User: The target is the interleukin-17 receptor fibronectin-III-like domain-containing protein.

Target sequence: MVQHTLTPGDLRDLRVEPVKSSVAMEDYSILMNVSWRLRADASVRFLKATKICVTGKSNVQSHSCVRCNYTEAFQTQTRPSGGRWTFSYTGFPVEPNTLYFIGAHNIPNANMNEDPPSMSVNFTSPGCLNHIMKYRKKCIEAGK

Starting minibinder: MEELLREVRRLAKKAGFNERLQRRILRRVRKVLRKYPNASEDKLFFEVYWGVDVTANKRGKSIPKEFQKEFAEKLREAVREYVRENR

Predicted complex (target, then binder):
Amino acid sequence: MVQHTLTPGDLRDLRVEPVKSSVAMEDYSILMNVSWRLRADASVRFLKATKICVTGKSNVQSHSCVRCNYTEAFQTQTRPSGGRWTFSYTGFPVEPNTLYFIGAHNIPNANMNEDPPSMSVNFTSPGCLNHIMKYRKKCIEAGK
Amino acid sequence: MEELLREVRRLAKKAGFNERLQRRILRRVRKVLRKYPNASEDKLFFEVYWGVDVTANKRGKSIPKEFQKEFAEKLREAVREYVRENR
């Protein structure tokens, strides 16, 4: 292996699922839960953030990004026994039957000579008959 | 291709990126376009925007928050035109 130990940890297992919002939002009752894992080794202490970006169809959702900062998470939390940290962000709205592209990349300010680890996935949201999506406002209205 | 790259450079300049970063961004976008010759308009927009963002973030720069919406809208329009002309 030629990868340096100072390279920020691998970004893995980028996953997406719809979830019901825990906060009442008139237009956004179903949100996208984006989760990812990081290798639980010494390299994670060099991470500043993971940036998550979501692109949907141009007529539904254009493009949105959020920066998820790692303040003191790796210093103050118990290292997971399974060898990987798990993080999530829940804030992007989800429409039914919609193809989304989701990307994540780590932001290391300490490793100027290497690209940060990154990953992307496609996610096609379920339709209005799905047990979570049925609570989307548009799905409720279409059933009427 | 050259019209899309011209628009990307224009947007990068308006974002406040210097000429060296602009050239790096264009190099990255060319690679994206070659990697995804048959991608949908939405996929290609995603990959181009993400390529710009990663390239800038590696240099400690980012698209200013107040410009991000306009950047995305203009880039999507340019990608749409590129796809219509080359597919």
């Amino acid at each position: 292996m030629v990868q340096h130990t100072l390279t920020p940890g691998d970004l893995r297992d980028l996953r997406v699922e719809p979830v019901k919002s825990s906060v009442a939002m008139e237009d956004y009752s179903i949100l996208m839960n984006v989760s990812w894992r990081l290798r639980a080794d010494a390299s994670v202490r060099f991470l500043k953030a993971t940036k998550i970006c979501v692109t949907g169809k141009s007529n539904v959702q254009s493009h949105s990004c959020v920066r998820c900062n790692y303040t003191e998470a790796f210093q103050t939390q118990t290292r997971p026994s399974g060898g990987r940290w798990t993080f999530s962000y829940t804030g992007f709205p989800v429409e039914p039957n919609t193809l989304y592209f989701i990307g994540a990349h780590n932001i290391p300010n300490a490793n100027m000579n290497e690209d940060p680890p990154s990953m992307s996935v496609n996610f096609t949201s379920p339709g209005c008959l799905n047990h979570i999506m049925k609570y989307r406002k548009k799905c409720i209205e279409a059933g009427k | 291709m050259e019209e899309l790259l011209r628009e990307v450079r224009r947007l990068a300049k308006k974002a406040g990126f210097n000429e060296r970063l602009q050239r790096r961004i264009l190099r990255r976008v060319r690679k994206v376009l070659r990697k995804y010759p048959n991608a949908s308009e939405d996929k290609l927009f995603f990959e181009v925007y993400w390529g710009v963002d990663v390239t800038a973030n590696k240099r400690g720069k980012s698209i200013p928050k107040e410009f991000q919406k306009e950047f995305a809208e203009k880039l999507r329009e340019a990608v749409r035109e590129y796809v219509r002309e080359n597919r």

Model: All structures and changes in binding described here are predicted, not measured.

User: Would G51A hurt how this binder sticks to the target?

Model: No, it should help, actually, and it becomes the parent, the design that further substitutions build on. Neither residue at this helix 3 position steadily touches the target, although binder K58 gains a contact with target N113. Alanine favors helices more than glycine does, so it may steady the binding helix.

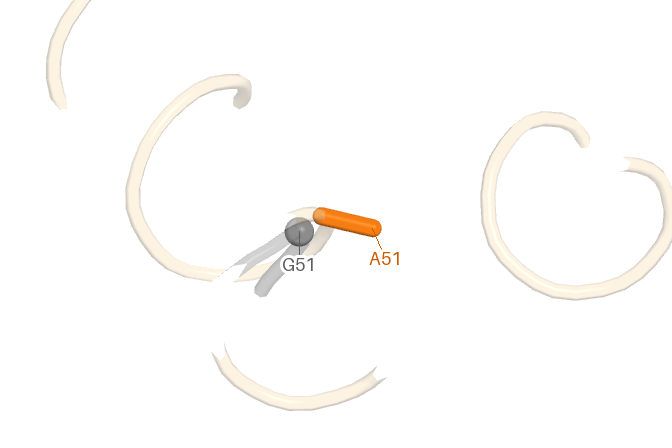
G51A, with the old side chain gray and the new one orange; target residues, blue in close-ups, are too distant to appear. The close-ups each come from a single predicted structure, whose polar contacts are dashed; the text counts only contacts that most of the models share.

User: If D42S+F46R went in, would the complex be more or less stable?

Model: Much less stable, by prediction, so the parent stays. In its helix 3, D42 rests against target K57, and F46 covers target T55, F101, I102, G103 and S120. The variant cannot be placed reliably. Charged arginine probably suits that largely nonpolar patch poorly, but this step doesn't separate the substitutions.

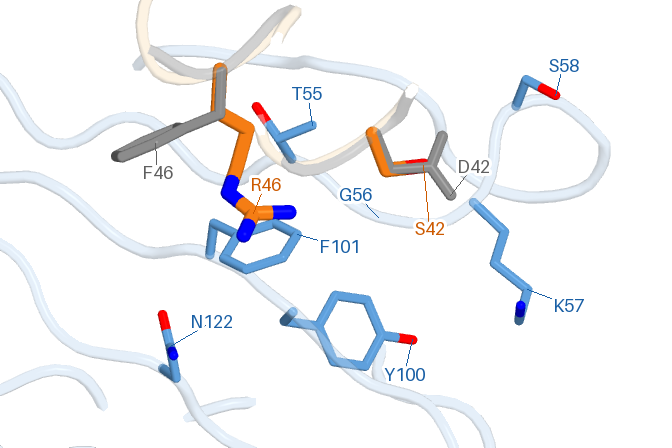
D42S+F46R laid onto the parent's pose, near target T55, K57 and F101.

User: Quick sanity check on W50Y: gain, loss, or wash?

Model: A large predicted loss, and it is dropped. W50, on binder helix 3, lies across target strand residues G103, A104, H105 and S118. With tyrosine, no convincing bound arrangement emerges. Its ring shape or hydroxyl may fit that surface badly.

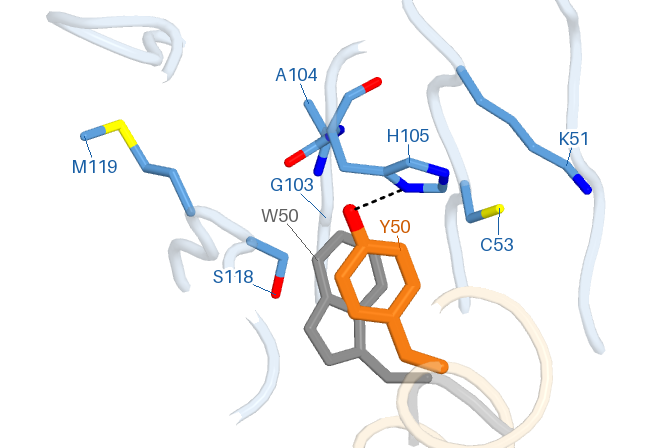
W50Y beside target G103, A104, H105 and S118.

User: Any binding benefit from Y49M+N57D?

Model: Yes, a predicted benefit, and both helix 3 substitutions join the parent. M49 touches target H63, as tyrosine did. D57 keeps asparagine's packing and hydrogen bond with target H105, adding a salt bridge to target K51 and contact with target I107. Binder D53 also gains a hydrogen bond to target H63. The new charge pairing plausibly helps, though neither substitution is tested alone.

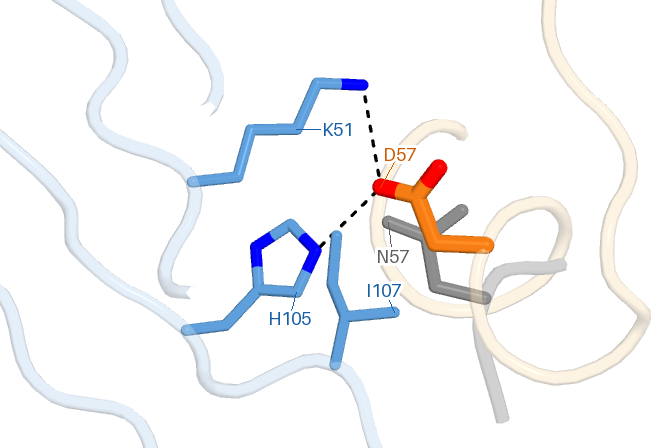
N57D with target K51, H105 and I107.

User: Should K43M be considered a gain-of-binding variant?

Model: No, it is predicted to lose binding, so K43 stays. Both side chains reach from helix 3 to target F101, and the contacts don't explain the difference.

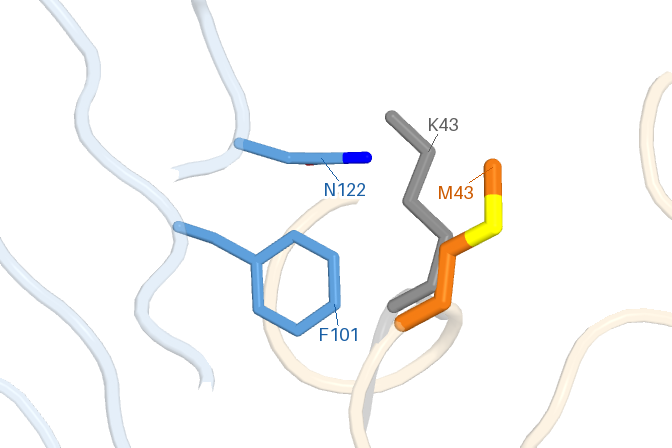
K43M next to target F101 and N122.

User: Would D42E+F46E hurt the binder's hold on the target?

Model: Yes, it's predicted to hurt badly, and the parent stands. Binder D42 touches target K57 and F101, while F46 sits on the strands around target F101 and G103. The variant finds no dependable binding position. Burying a carboxylate in place of a phenyl ring is probably costly, though D42E may contribute.

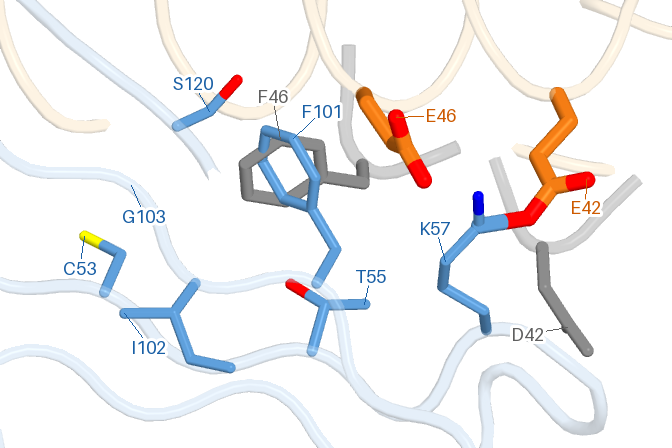
D42E+F46E with target T55, K57, F101 and G103.

User: With R28G+K43L, would the complex be more or less stable?

Model: It is expected to be far less stable, so neither is kept. R28, on binder helix 2, forms a salt bridge with target loop residue D115, whereas glycine makes no lasting contact. L43 still meets target F101. The lost bridge, a more flexible helix or the removal of lysine could each matter.

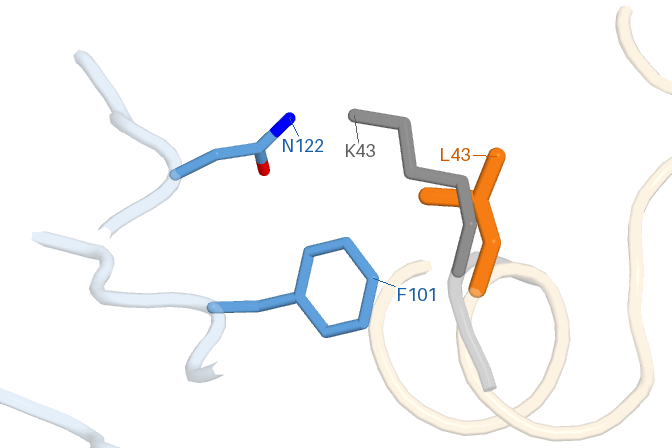
K43L beside target F101 and N122.

User: Quick check on K58L: gain, loss, or wash?

Model: A predicted wash, so the parent keeps K58. This helix 3 lysine lies against target N113, hydrogen-bonds to its backbone and forms a salt bridge with target D115. Leucine instead leans on P116 in the same target loop, and that nonpolar contact may offset the lost polar ones.

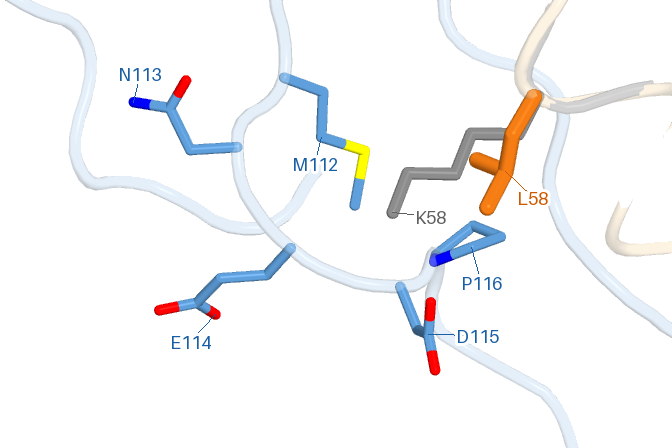
K58L with target N113, D115 and P116.

User: Any binding benefit from F46L?

Model: None. It's a major predicted liability and is discarded. Phenylalanine's broad contact with target T55, F101, I102, G103 and S120 gives way to an uncertain placement of the binder. This step isolates position 46 and suggests that hydrophobicity alone is insufficient: the patch seems to need the large, flat ring.

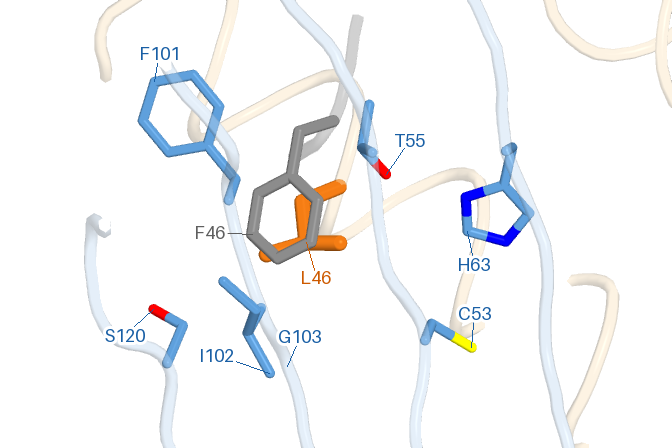
F46L among target T55, F101, I102, G103 and S120.

User: Should W50M count as a gain-of-binding variant?

Model: Yes, it gains predicted binding and becomes the parent. Methionine keeps tryptophan's contact with target G103, gives up A104, H105 and S118, and reaches target C53. Since tyrosine fares much worse than either, fit seems to matter more than size. A flexible nonpolar chain may settle where a rigid ring cannot.

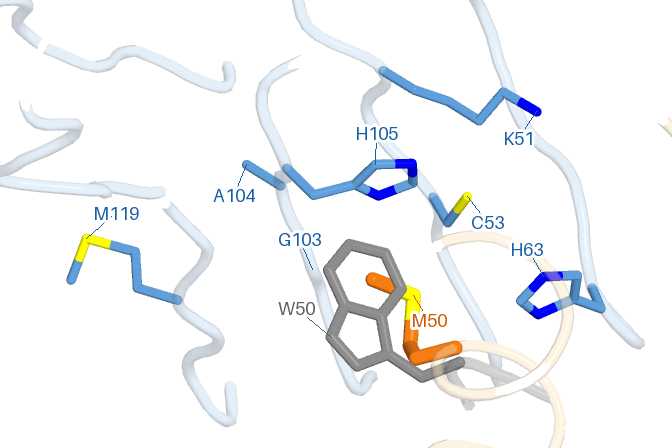
W50M near target C53, G103, A104 and H105.

User: Would E47D+D53E hurt how the binder sticks?

Model: No, likely no real effect on predicted binding, and the parent stays. On helix 3, E47 only grazes target S120, and D47 has no stable partner. E53 retains the hydrogen bond to target H63, adding a salt bridge to target K51 and packing against target C53 and C65. Binder R28 and D42 also gain contacts, but binder K58 loses its packing with target N113 and its bridge to D115. These changes may cancel out.

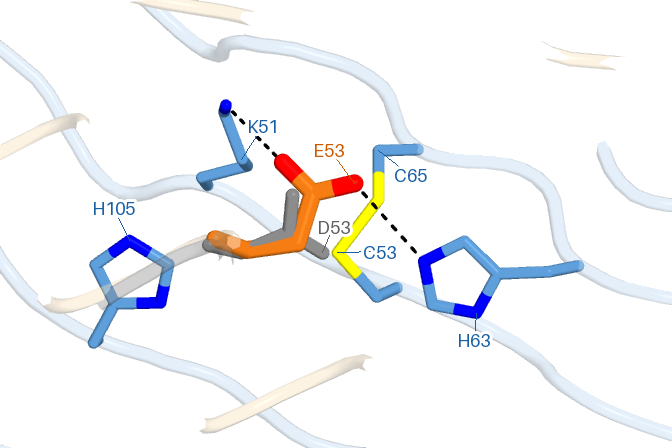
D53E with target K51, C53, H63 and C65.

User: If F46I+K58I went in, would the complex be more or less stable?

Model: Far less stable in the prediction, so the pair is rejected. Of phenylalanine's target partners, I46 keeps only F101. I58 trades target N113 and D115 for P108 and P116. Elsewhere in the binder, R28, D42 and K43 gain contacts, while M50, D53 and D57 lose some. The missing ring is the likelier cause, given F46L and K58L, but this step cannot prove it.

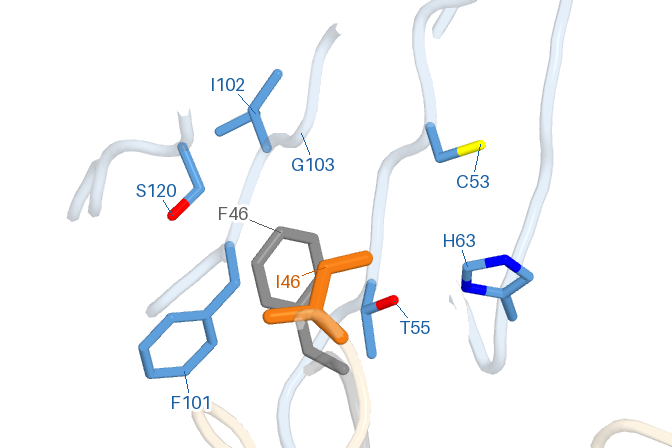
F46I beside target T55, F101, G103 and S120.

User: And K58N: gain, loss, or wash?

Model: A wash in predicted binding, leaving the parent unchanged. Asparagine exchanges lysine's links to target N113 and D115 for contact with target P116. Binder R28 gains a hydrogen bond to that proline's backbone, and binder D42 meets target F101. Position 58 appears to tolerate quite different chemistries.

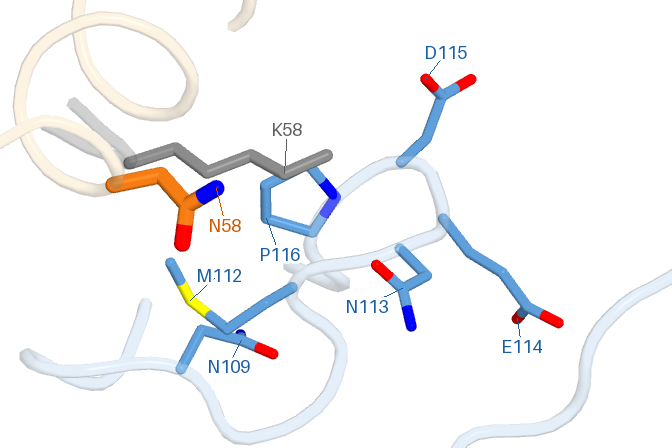
K58N alongside target N113, D115 and P116.

User: Does V54R bring any binding benefit?

Model: Yes, a predicted benefit, and it is carried forward. On helix 3, valine touches target H105 and P116, while arginine keeps only H105. Binder K58 shifts its packing from target N113 to P116. Arginine shows no new salt bridge, and the contacts don't clearly explain the gain. Its greater helix preference is one possibility.

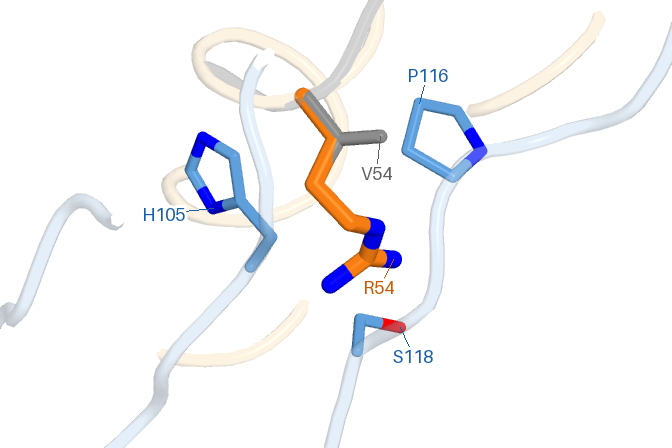
V54R with target H105, P116 and S118.

User: Should D53N be considered a gain-of-binding variant?

Model: No, the predicted effect is neutral, so D53 stays. Aspartate and asparagine both hydrogen-bond to target H63, suggesting that this contact needs no negative charge.

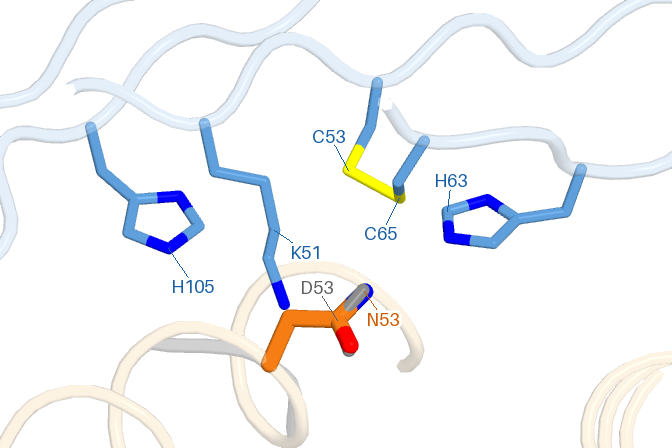
D53N near target K51, H63 and H105.

User: Would D53Q hurt binding?

Model: No, little effect is expected, and the parent is retained. The longer glutamine preserves the hydrogen bond to target H63. Every acid or amide tried here can make that bond, which may explain the tolerance.

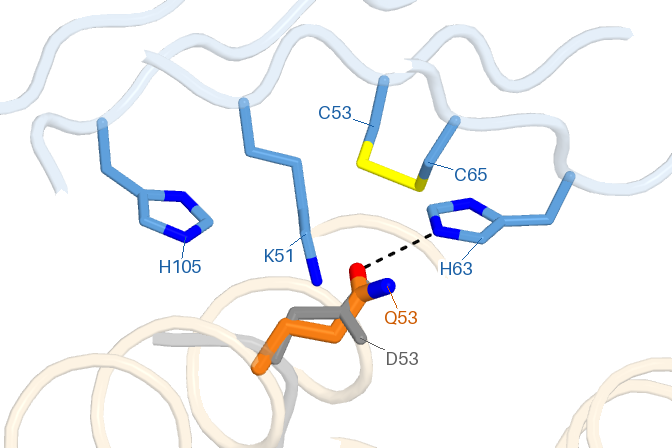
D53Q beside target K51, C53 and H63.

User: Would R76A make the complex more or less stable?

Model: Less stable, as modelled, so R76 stays. From binder helix 4, it hydrogen-bonds to the backbone of target G56 and rests against target S58. Alanine holds neither, probably freeing that loop. Binder R54 gains hydrogen bonds to target S118 and the P116 backbone, apparently without making up the loss.

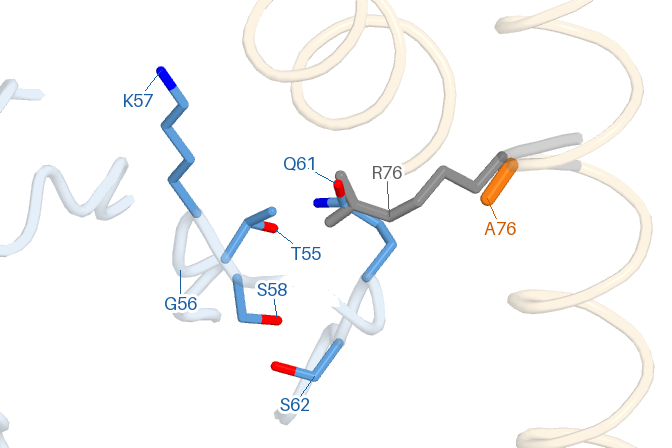
R76A with target G56, K57, S58 and S62.

User: Sanity check on F46E+M49L: gain, loss, or wash?

Model: A large predicted loss, and neither is adopted. The parent's F46 covers the patch around target F101, and its M49 touches target H63. The variant has no trustworthy bound structure. That matches the other replacements of F46, although the effect of M49L alone is unknown.

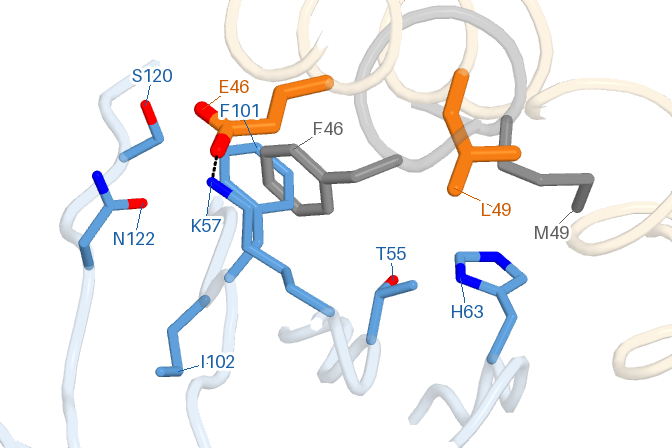
F46E+M49L near target T55, H63, F101 and S120.

User: Which design comes out best overall?

Model: The one carrying Y49M+W50M+G51A+V54R+N57D. It is predicted to bind far better than the starting design, with a confidently modelled interface.

Its sequence: MEELLREVRRLAKKAGFNERLQRRILRRVRKVLRKYPNASEDKLFFEVMMAVDRTADKRGKSIPKEFQKEFAEKLREAVREYVRENR

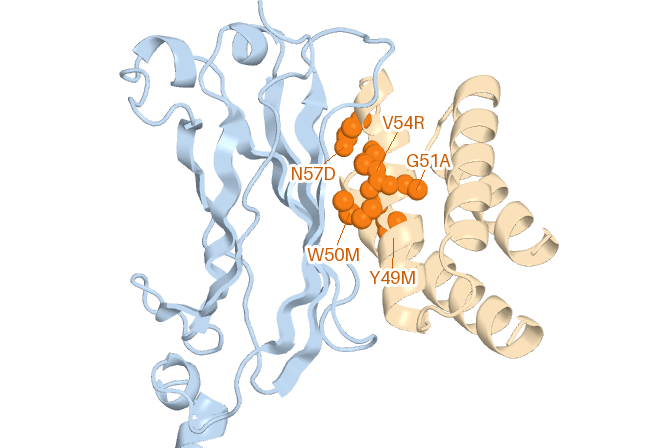
The whole final complex, with the target pale blue, the binder pale orange and side chains that differ from the start as orange spheres.

User: What does this target want from a binder?

Model: The predictions favor a helix laid across the target's strands, with binder F46 on the patch around target F101 and G103. Nearby, they favor flexible, nonpolar methionine at binder position 50, alanine over glycine at 51 and arginine over valine at 54. Binder M49 and D57 are favored as a pair: methionine meets target H63, while aspartate hydrogen-bonds to target H105 and, in the final design, forms salt bridges with target K51 and R67.

They also favor keeping binder K43 against target F101 and binder R76 at the target's G56 loop. Keeping binder R28 paired with target D115 looks prudent, although its contribution is not isolated. Binder position 53 accepts several hydrogen-bonding side chains, and 58 accepts lysine, leucine or asparagine.

The main things to avoid in the binder are tyrosine at 50, R28G+K43L, and charged or aliphatic replacements for F46. Every variant lacking that phenylalanine is predicted to bind far worse.